# Fitting a minibinder to the acetyltransferase YdaF

The chemical problem at this site was one of mixed character. On the putative ribosomal N-acetyltransferase YdaF from Jeotgalicoccus, tryptophans, tyrosines and methionines lay among acidic side chains. A binder had to cover the greasy surfaces while leaving nearby polar groups with partners or access to water.

The target sequence was: MTIKIDDTLELKQVQTDEYEALYKLVDSNRTQLREWLPWVDYMSSPGQYVPIIKDWIEMNDAHESKTLGVYYNGELAGMCGFNRIVGLSRRAEIGYWLAEAYTGKGIMNRAVTGLIDYGFDKMGLHRIEIVAGVENKKSRKIPERLKFKQEAVMKDYEFLYDHYHDCALYRMLKPEWLTLN

The starting minibinder, 64 residues long, was: MRIRVQLGDEIIETDVPDEKVERAGSPDDLAMLAILELFKQSGEEMSEEAQRAAARFLNRYFMR

Predicted complex (target, then binder):
């Protein structure tokens, strides 16, 4: 599965034989990624990613999620996708992260835009959500720049290491998206 | 604390530090911690089916 964004950027399924590249990307970005992704601390060897990637492929094929790699000029730079799809309600949630070396280039903004277009045009979605910790300023910039409406602050929504934290819920509806573009 | 987790057809036991157990908010949080500890310590010792079941459970946490 591939979503071509432009000449330099595509979202595509990570293949099982890319497990070392994925490990190296996460490993070189542990400090930044672990701030909001507690699983990072437990992934200490490349082989641990093999069953994870196999499950992503299975879930992508089953349309239960769409977990994709962000490829910039052919190099894996991060992840972007629908981490939860509620098909009967035509609703899905987007998740993402980007390695530090690829920030500041508009990459994630373009990746998420392309994923939203795909979700509304090809998947028949009506509602797309982004959930981010209220203190996660970097992640919140994406839905804010894309003109999502902040619908709520959800109190104690996620458990993170040793405490609960609040999350902002952002939404985009298909009619709103079509009006903006 | 010793935690038992069923992964596919297998029951796997692991030790989760008591302080992490005390802070877990739900049985799902505790299962997540146990699975993560297994991956950290001996992930390749699990059967392929158990590894896939563990990955399926953890998949909800990889992007946020």
């Amino acid at each position: 599965m591939t979503i071509k964004i432009d000449d330099t950027l595509e979202l595509k399924q990570v293949q099982t034989d890319e497990y070392e590249a994925l490990y190296k990307l996460v490993d070189s970005n542990r400090t930044q990624l672990r701030e909001w992704l507690p699983w990072v601390d437990y992934m200490s060897s490349p082989g641990q990613y093999v069953p994870i990637i196999k499950d992503w492929i299975e879930m992508n094929d089953a349309h239960e999620s769409k977990t994709l790699g962000v490829y910039y000029n052919g190099e894996l730079a991060g992840m972007c996708g629908f981490n939860r799809i509620v098909g009967l309600s035509r609703r899905a949630e987007i998740g993402y992260w980007l390695a530090e070396a690829y920030t500041g280039k508009g990459i994630m903004n373009r990746a998420v835009t392309g994923l939203i277009d795909y979700g509304f045009d090809k998947m028949g979605l009506h509602r797309i959500e982004i959930v981010a910790g209220v203190e996660n300023k970097k992640s919140r910039k994406i839905p804010e720049r894309l003109k999502f409406k902040q619908e709520a602050v959800m109190k104690d929504y996620e458990f993170l290491y040793d405490h609960y934290h609040d999350c902002a819920l952002y939404r985009m509806l298909k009619p709103e998206w079509l009006t903006l573009n | 604390m010793r935690i038992r987790v069923q992964l596919g057809d297998e029951i796997i036991e692991t030790d989760v530090p008591d302080e992490k157990v005390e802070r877990a908010g739900s049985p799902d949080d505790l299962a997540m911690l146990a699975i993560l500890e297994l991956f950290k310590q001996s992930g390749e010792e699990m059967s392929e089916e158990a590894q896939r079941a563990a990955a399926r459970f953890l998949n909800r946490y990889f992007m946020r």

Every structure and binding change described here was a computational prediction, and none was measured. Each candidate carried one substitution in the current lead, the best design up to that point.

## N59P

With N59P, predicted binding deteriorated against the starting design. The binder's Asn59, in helix 3, had hydrogen-bonded to the target's Trp56, whereas the proline candidate could not be placed with confidence. Proline offers no hydrogen-bond donor and strains helices, and either property could have been responsible.

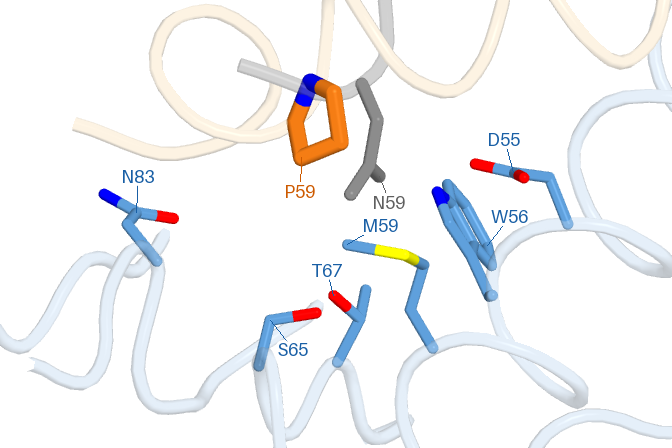
N59P is shown near the target's Asp55, Trp56 and Met59, with the old side chain gray, the new one orange and target residues blue. These views use one predicted model apiece and draw its polar contacts as dashes; the description keeps to bonds found in a majority of the models.

## L36F

The effect of L36F on modelled binding was neutral. Leucine and phenylalanine at this helix 2 position both rested against the target's Trp39 and Tyr42. Elsewhere, the binder's Phe62 picked up target Met43, while its Lys40 lost Tyr42. The ring apparently fitted without adding much, and leucine stayed.

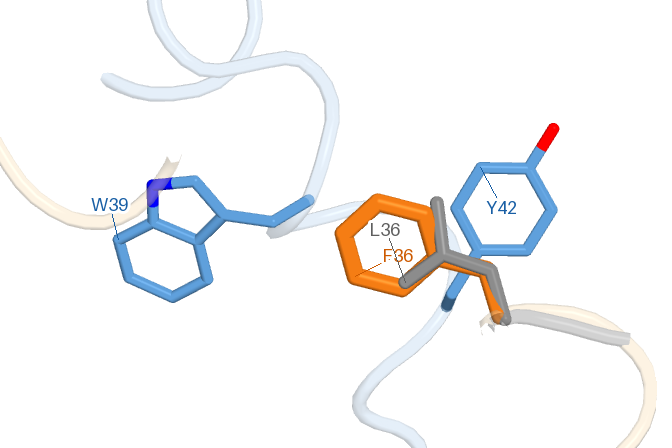
L36F is shown beside the target's Trp39 and Tyr42.

## M63L

The outcome of M63L was a predicted gain in binding. In the binder's C-terminal loop, Met63 had lain against target Thr67, Met79, Cys80, Gly81, Asn83 and Gly95. Leucine kept Met79, Gly81, Asn83 and Gly95 but gave up the others, along with a backbone hydrogen bond to Asn83.

Those losses did not explain the gain, though a less flexible hydrophobic side chain may have been cheaper to hold against the target's strands. This candidate became the current lead.

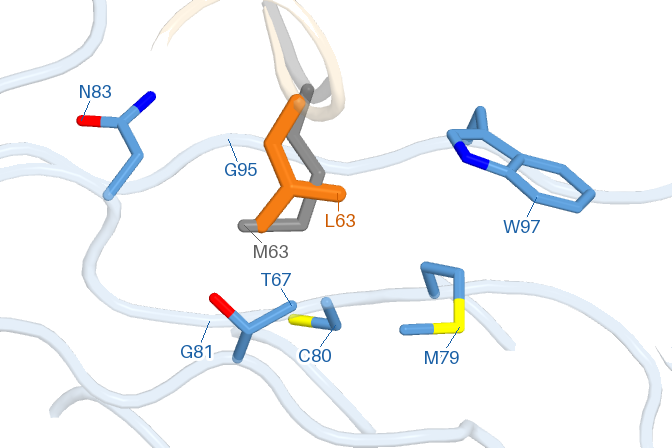
M63L is shown among target residues including Met79, Gly81, Asn83 and Gly95.

## Q51L

After Q51L, the binder was expected to bind more loosely. Both side chains, in helix 3, touched the target's Pro51. The binder's Arg23 even gained contact with target Phe159, and its Arg52 with Pro51 and Lys54, so the contacts left the decline unexplained. Perhaps this partly exposed spot suited a polar amide better. Glutamine was kept.

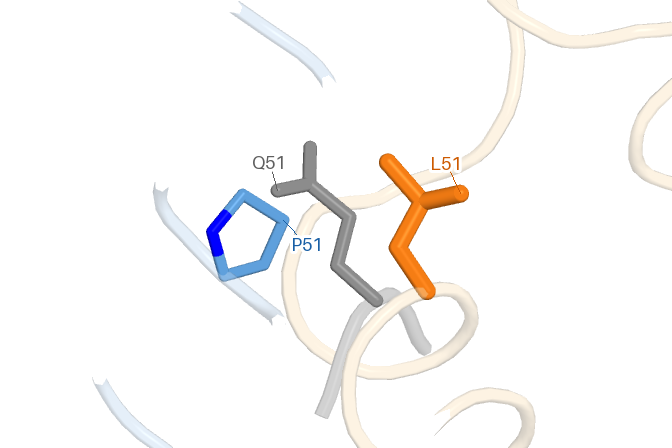
Q51L is shown next to the target's Pro51.

## L36M

With L36M, computed binding fell below that of the current lead. Methionine met the same target residues as leucine, Trp39 and Tyr42, but the binder's neighbouring Glu37 lost its contact with Tyr42. Since phenylalanine had been tolerated here, methionine's flexibility seemed a likelier cause than its size.

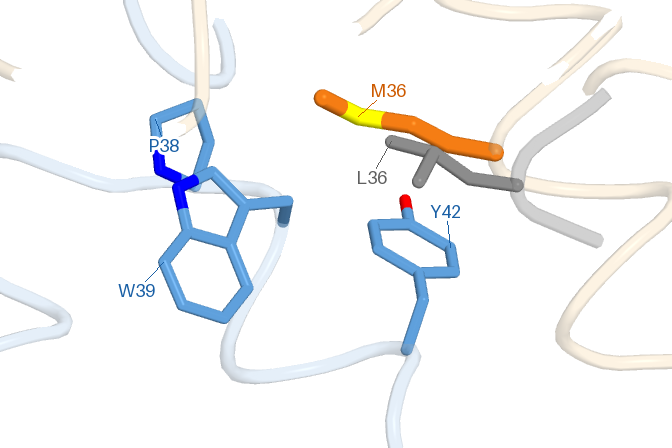
L36M is shown with the target's Pro38, Trp39 and Tyr42.

## R52K

R52K had a neutral effect on predicted binding. The binder's Arg52, in helix 3, had only grazed the target's Asp55 and Glu58, whereas lysine formed a salt bridge with Glu58. An exposed ion pair often gains little over hydration, which may be why nothing came of it. Arginine remained.

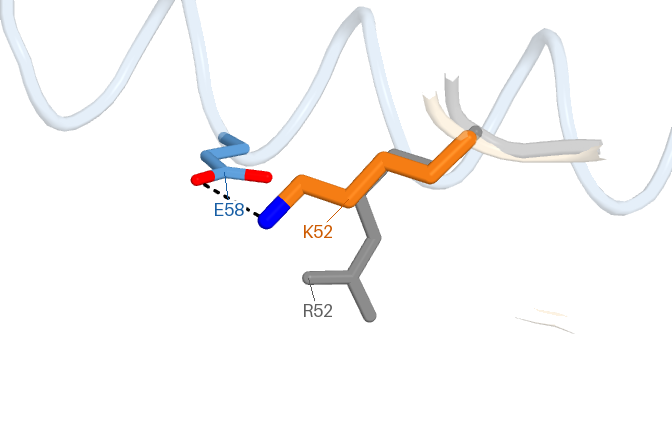
R52K is shown near the target's Glu58.

## E37Y

E37Y produced no real change in modelled binding. Tyrosine leaned on the target's Tyr42, as the helix 2 glutamate had, while the binder's Lys40 lost touch with that ring. One contact may simply have crowded out another, and the substitution was not adopted.

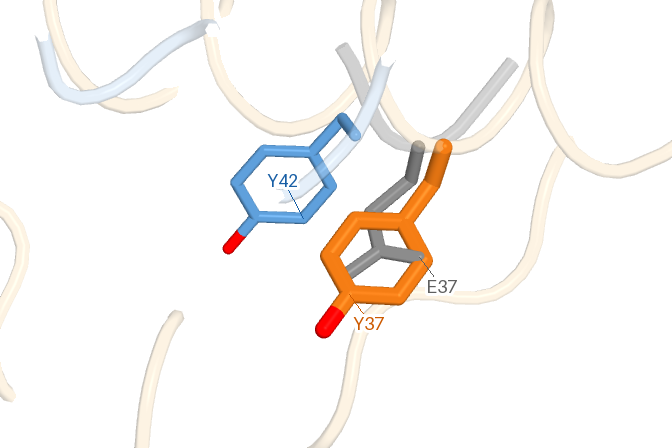
E37Y is shown alongside the target's Tyr42.

## K40M

After K40M, the binder was predicted to bind much as before. Lysine and methionine both lay against the target's Tyr42 from helix 2. This suggested that the lysine's hydrocarbon stem made the contact and its charge mattered little. The current lead stood.

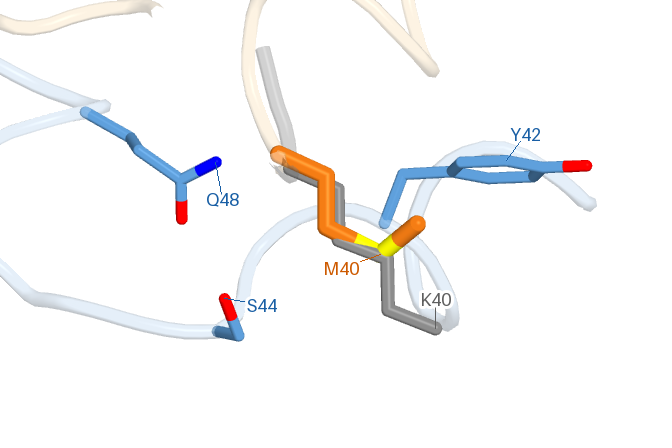
K40M is shown with the target's Tyr42, Ser44 and Gln48.

## A55P

With A55P, predicted binding deteriorated. The binder's Ala55 had nestled against target Ile52 and Asp55, and proline retained only Asp55. New contacts appeared from binder Glu44 to target Ser45, and from binder Met46 to target Gln48 and Pro51, but did not compensate. Proline probably distorted helix 3 where it ran close to the target, and alanine was retained.

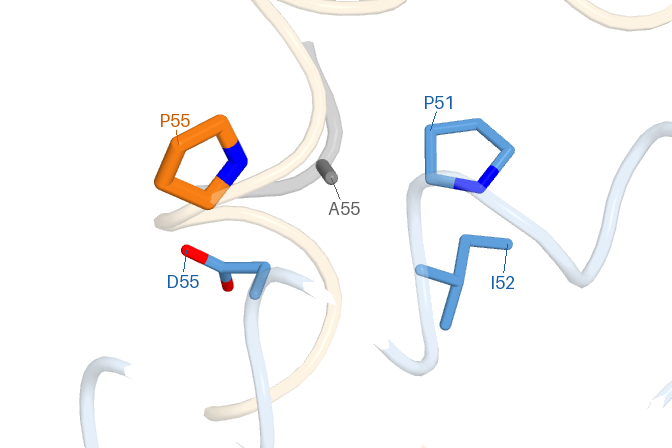
A55P is shown facing the target's Pro51, Ile52 and Asp55.

## M32E

The effect of M32E on computed binding was strongly positive. The binder's Met32, in helix 2, had merely brushed the target's Phe159, and glutamate made no lasting contact at all.

The differences lay elsewhere. The binder's Arg23 left its salt bridge with target Asp162, settled against Phe159 and hydrogen-bonded to Tyr164. Binder Asp29 lost Phe159, while binder Leu58 gained target Trp39. The benefit therefore seemed indirect, perhaps a better seating of the whole binder. This candidate became the current lead, carrying M63L+M32E.

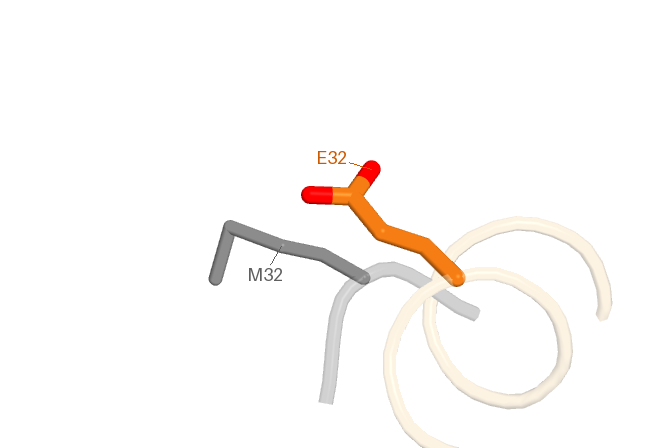
M32E is shown with the old binder laid onto the new pose and no target residue near enough to draw.

## R52K in the M63L+M32E background

The outcome of R52K in this setting was no real change in predicted binding. The binder's Arg52 now formed its own salt bridge with target Glu58, and lysine reproduced it. Either cation appeared to serve, so arginine stayed.

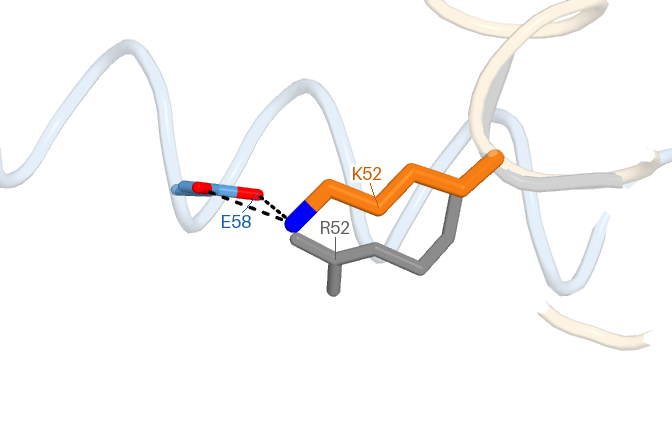
R52K is shown with the target's Glu58.

## T14A

After T14A, the binder was expected to bind about as well as the current lead. Neither threonine nor alanine, on the binder's second strand, made steady contact with the target, which was consistent with that result. Threonine was kept.

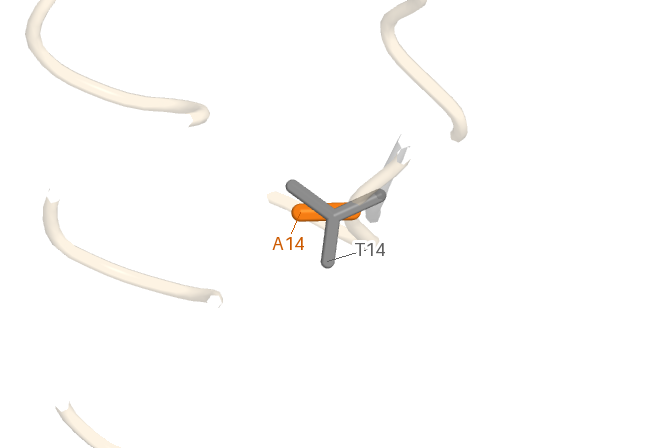
T14A is shown with no target residue close enough to draw.

## R60E

With R60E, modelled binding weakened. Neither side chain at this helix 3 position held on to the target. Yet the binder's Arg64 lost its salt bridge to target Glu93, and its Asn59 lost contact with Ile52, although its Tyr61 gained packing against Trp39. Reversing a charge near an acidic surface may have unsettled the binder's C-terminal end. Arginine was retained.

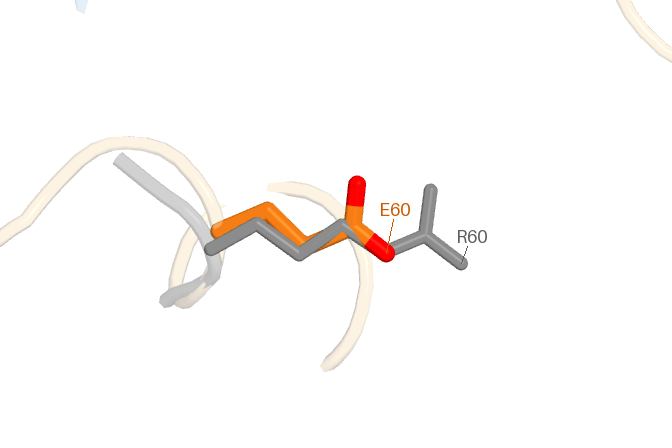
R60E is shown with no target residue within drawing range.

## N59Y

The predicted effect of N59Y was strongly negative. In the current lead, the binder's Asn59 fitted against target Ile52 and Trp56, hydrogen-bonding to Asp55, Trp56 and the backbone of Ile52. With tyrosine, no reliable arrangement of the complex emerged. Together with the proline result, this suggested a snug polar niche that needed the small amide, and asparagine stayed.

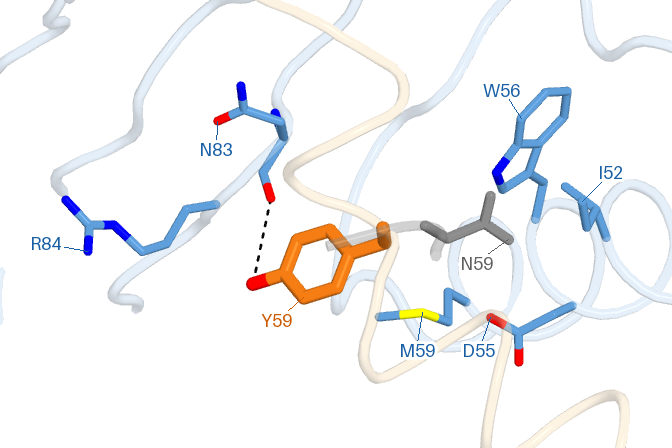
N59Y is shown among target residues including Ile52, Asp55, Trp56 and Met59.

## G25I

G25I brought a gain in computed binding. Neither glycine nor isoleucine in this binder loop touched the target consistently, so the contacts offered no explanation. Replacing glycine restricts the backbone, which might have steadied the link between helices 1 and 2. This candidate became the current lead.

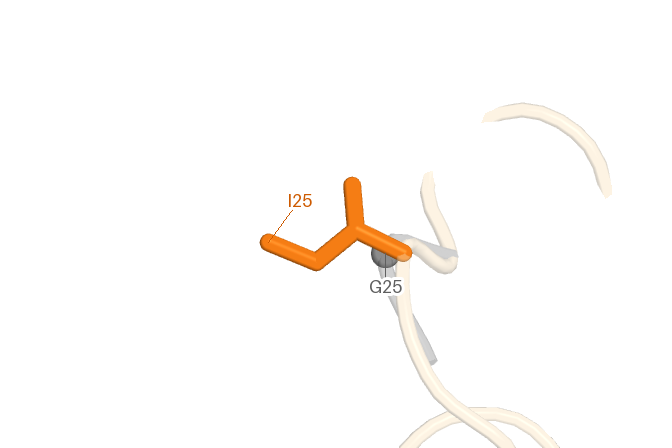
G25I is shown with no target residue near enough to include.

## E37F

After E37F, the binder was predicted to bind as before. Phenylalanine lay against the target's Tyr42, which the helix 2 glutamate had by then scarcely reached, but the binder's Lys20 lost its hydrogen bond to that tyrosine. As with E37Y, an added ring seemed to displace another partner, and glutamate stayed.

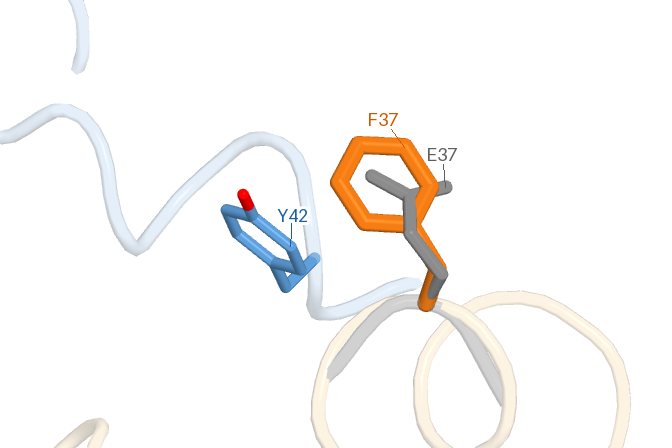
E37F is shown beside the target's Tyr42.

## The resulting design

The best design overall carried M63L+M32E+G25I. Its predicted binding was far better than that of the start, and its interface was modelled with confidence.

Its sequence was: MRIRVQLGDEIIETDVPDEKVERAISPDDLAELAILELFKQSGEEMSEEAQRAAARFLNRYFLR

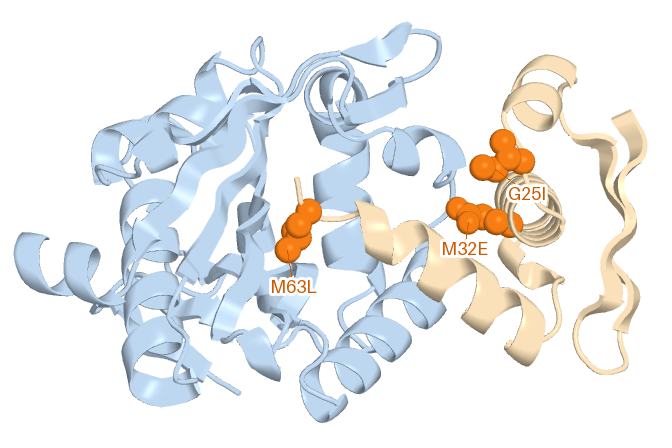
The whole final complex is shown with the target pale blue, the binder pale orange and the side chains that differ from the start as orange spheres.

## What the target asked of a binder

The predictions favored an interface built around helix 3 and the loop after it. Binder position 59 called for asparagine, hydrogen-bonded among the target's Ile52, Asp55 and Trp56, with a small alanine nearby at 55. Leucine was preferred at 63, against target Met79, Gly81 and Gly95, and its backbone hydrogen bond to Asn83 was present in the final model. The binder's Leu58 and Phe62, never varied, covered target Trp39 and Ile52, while its Phe39, also untested, lay against Met43, Gln48 and Pro51.

Positive side chains met the target's acids: binder Arg56 paired with Asp55 and Glu58, Arg64 with Glu93 and Glu158, and either arginine or lysine at 52 with Glu58. Near the target's Tyr42, leucine or phenylalanine served at binder position 36, while rings at 37 and methionine at 40 added nothing. The models also favored glutamate at 32 and isoleucine at 25, although neither held the target directly.

The substitutions to avoid, by these predictions, were proline at binder positions 55 and 59, a bulky ring at 59, methionine at 36, leucine at 51 and a negative charge at 60.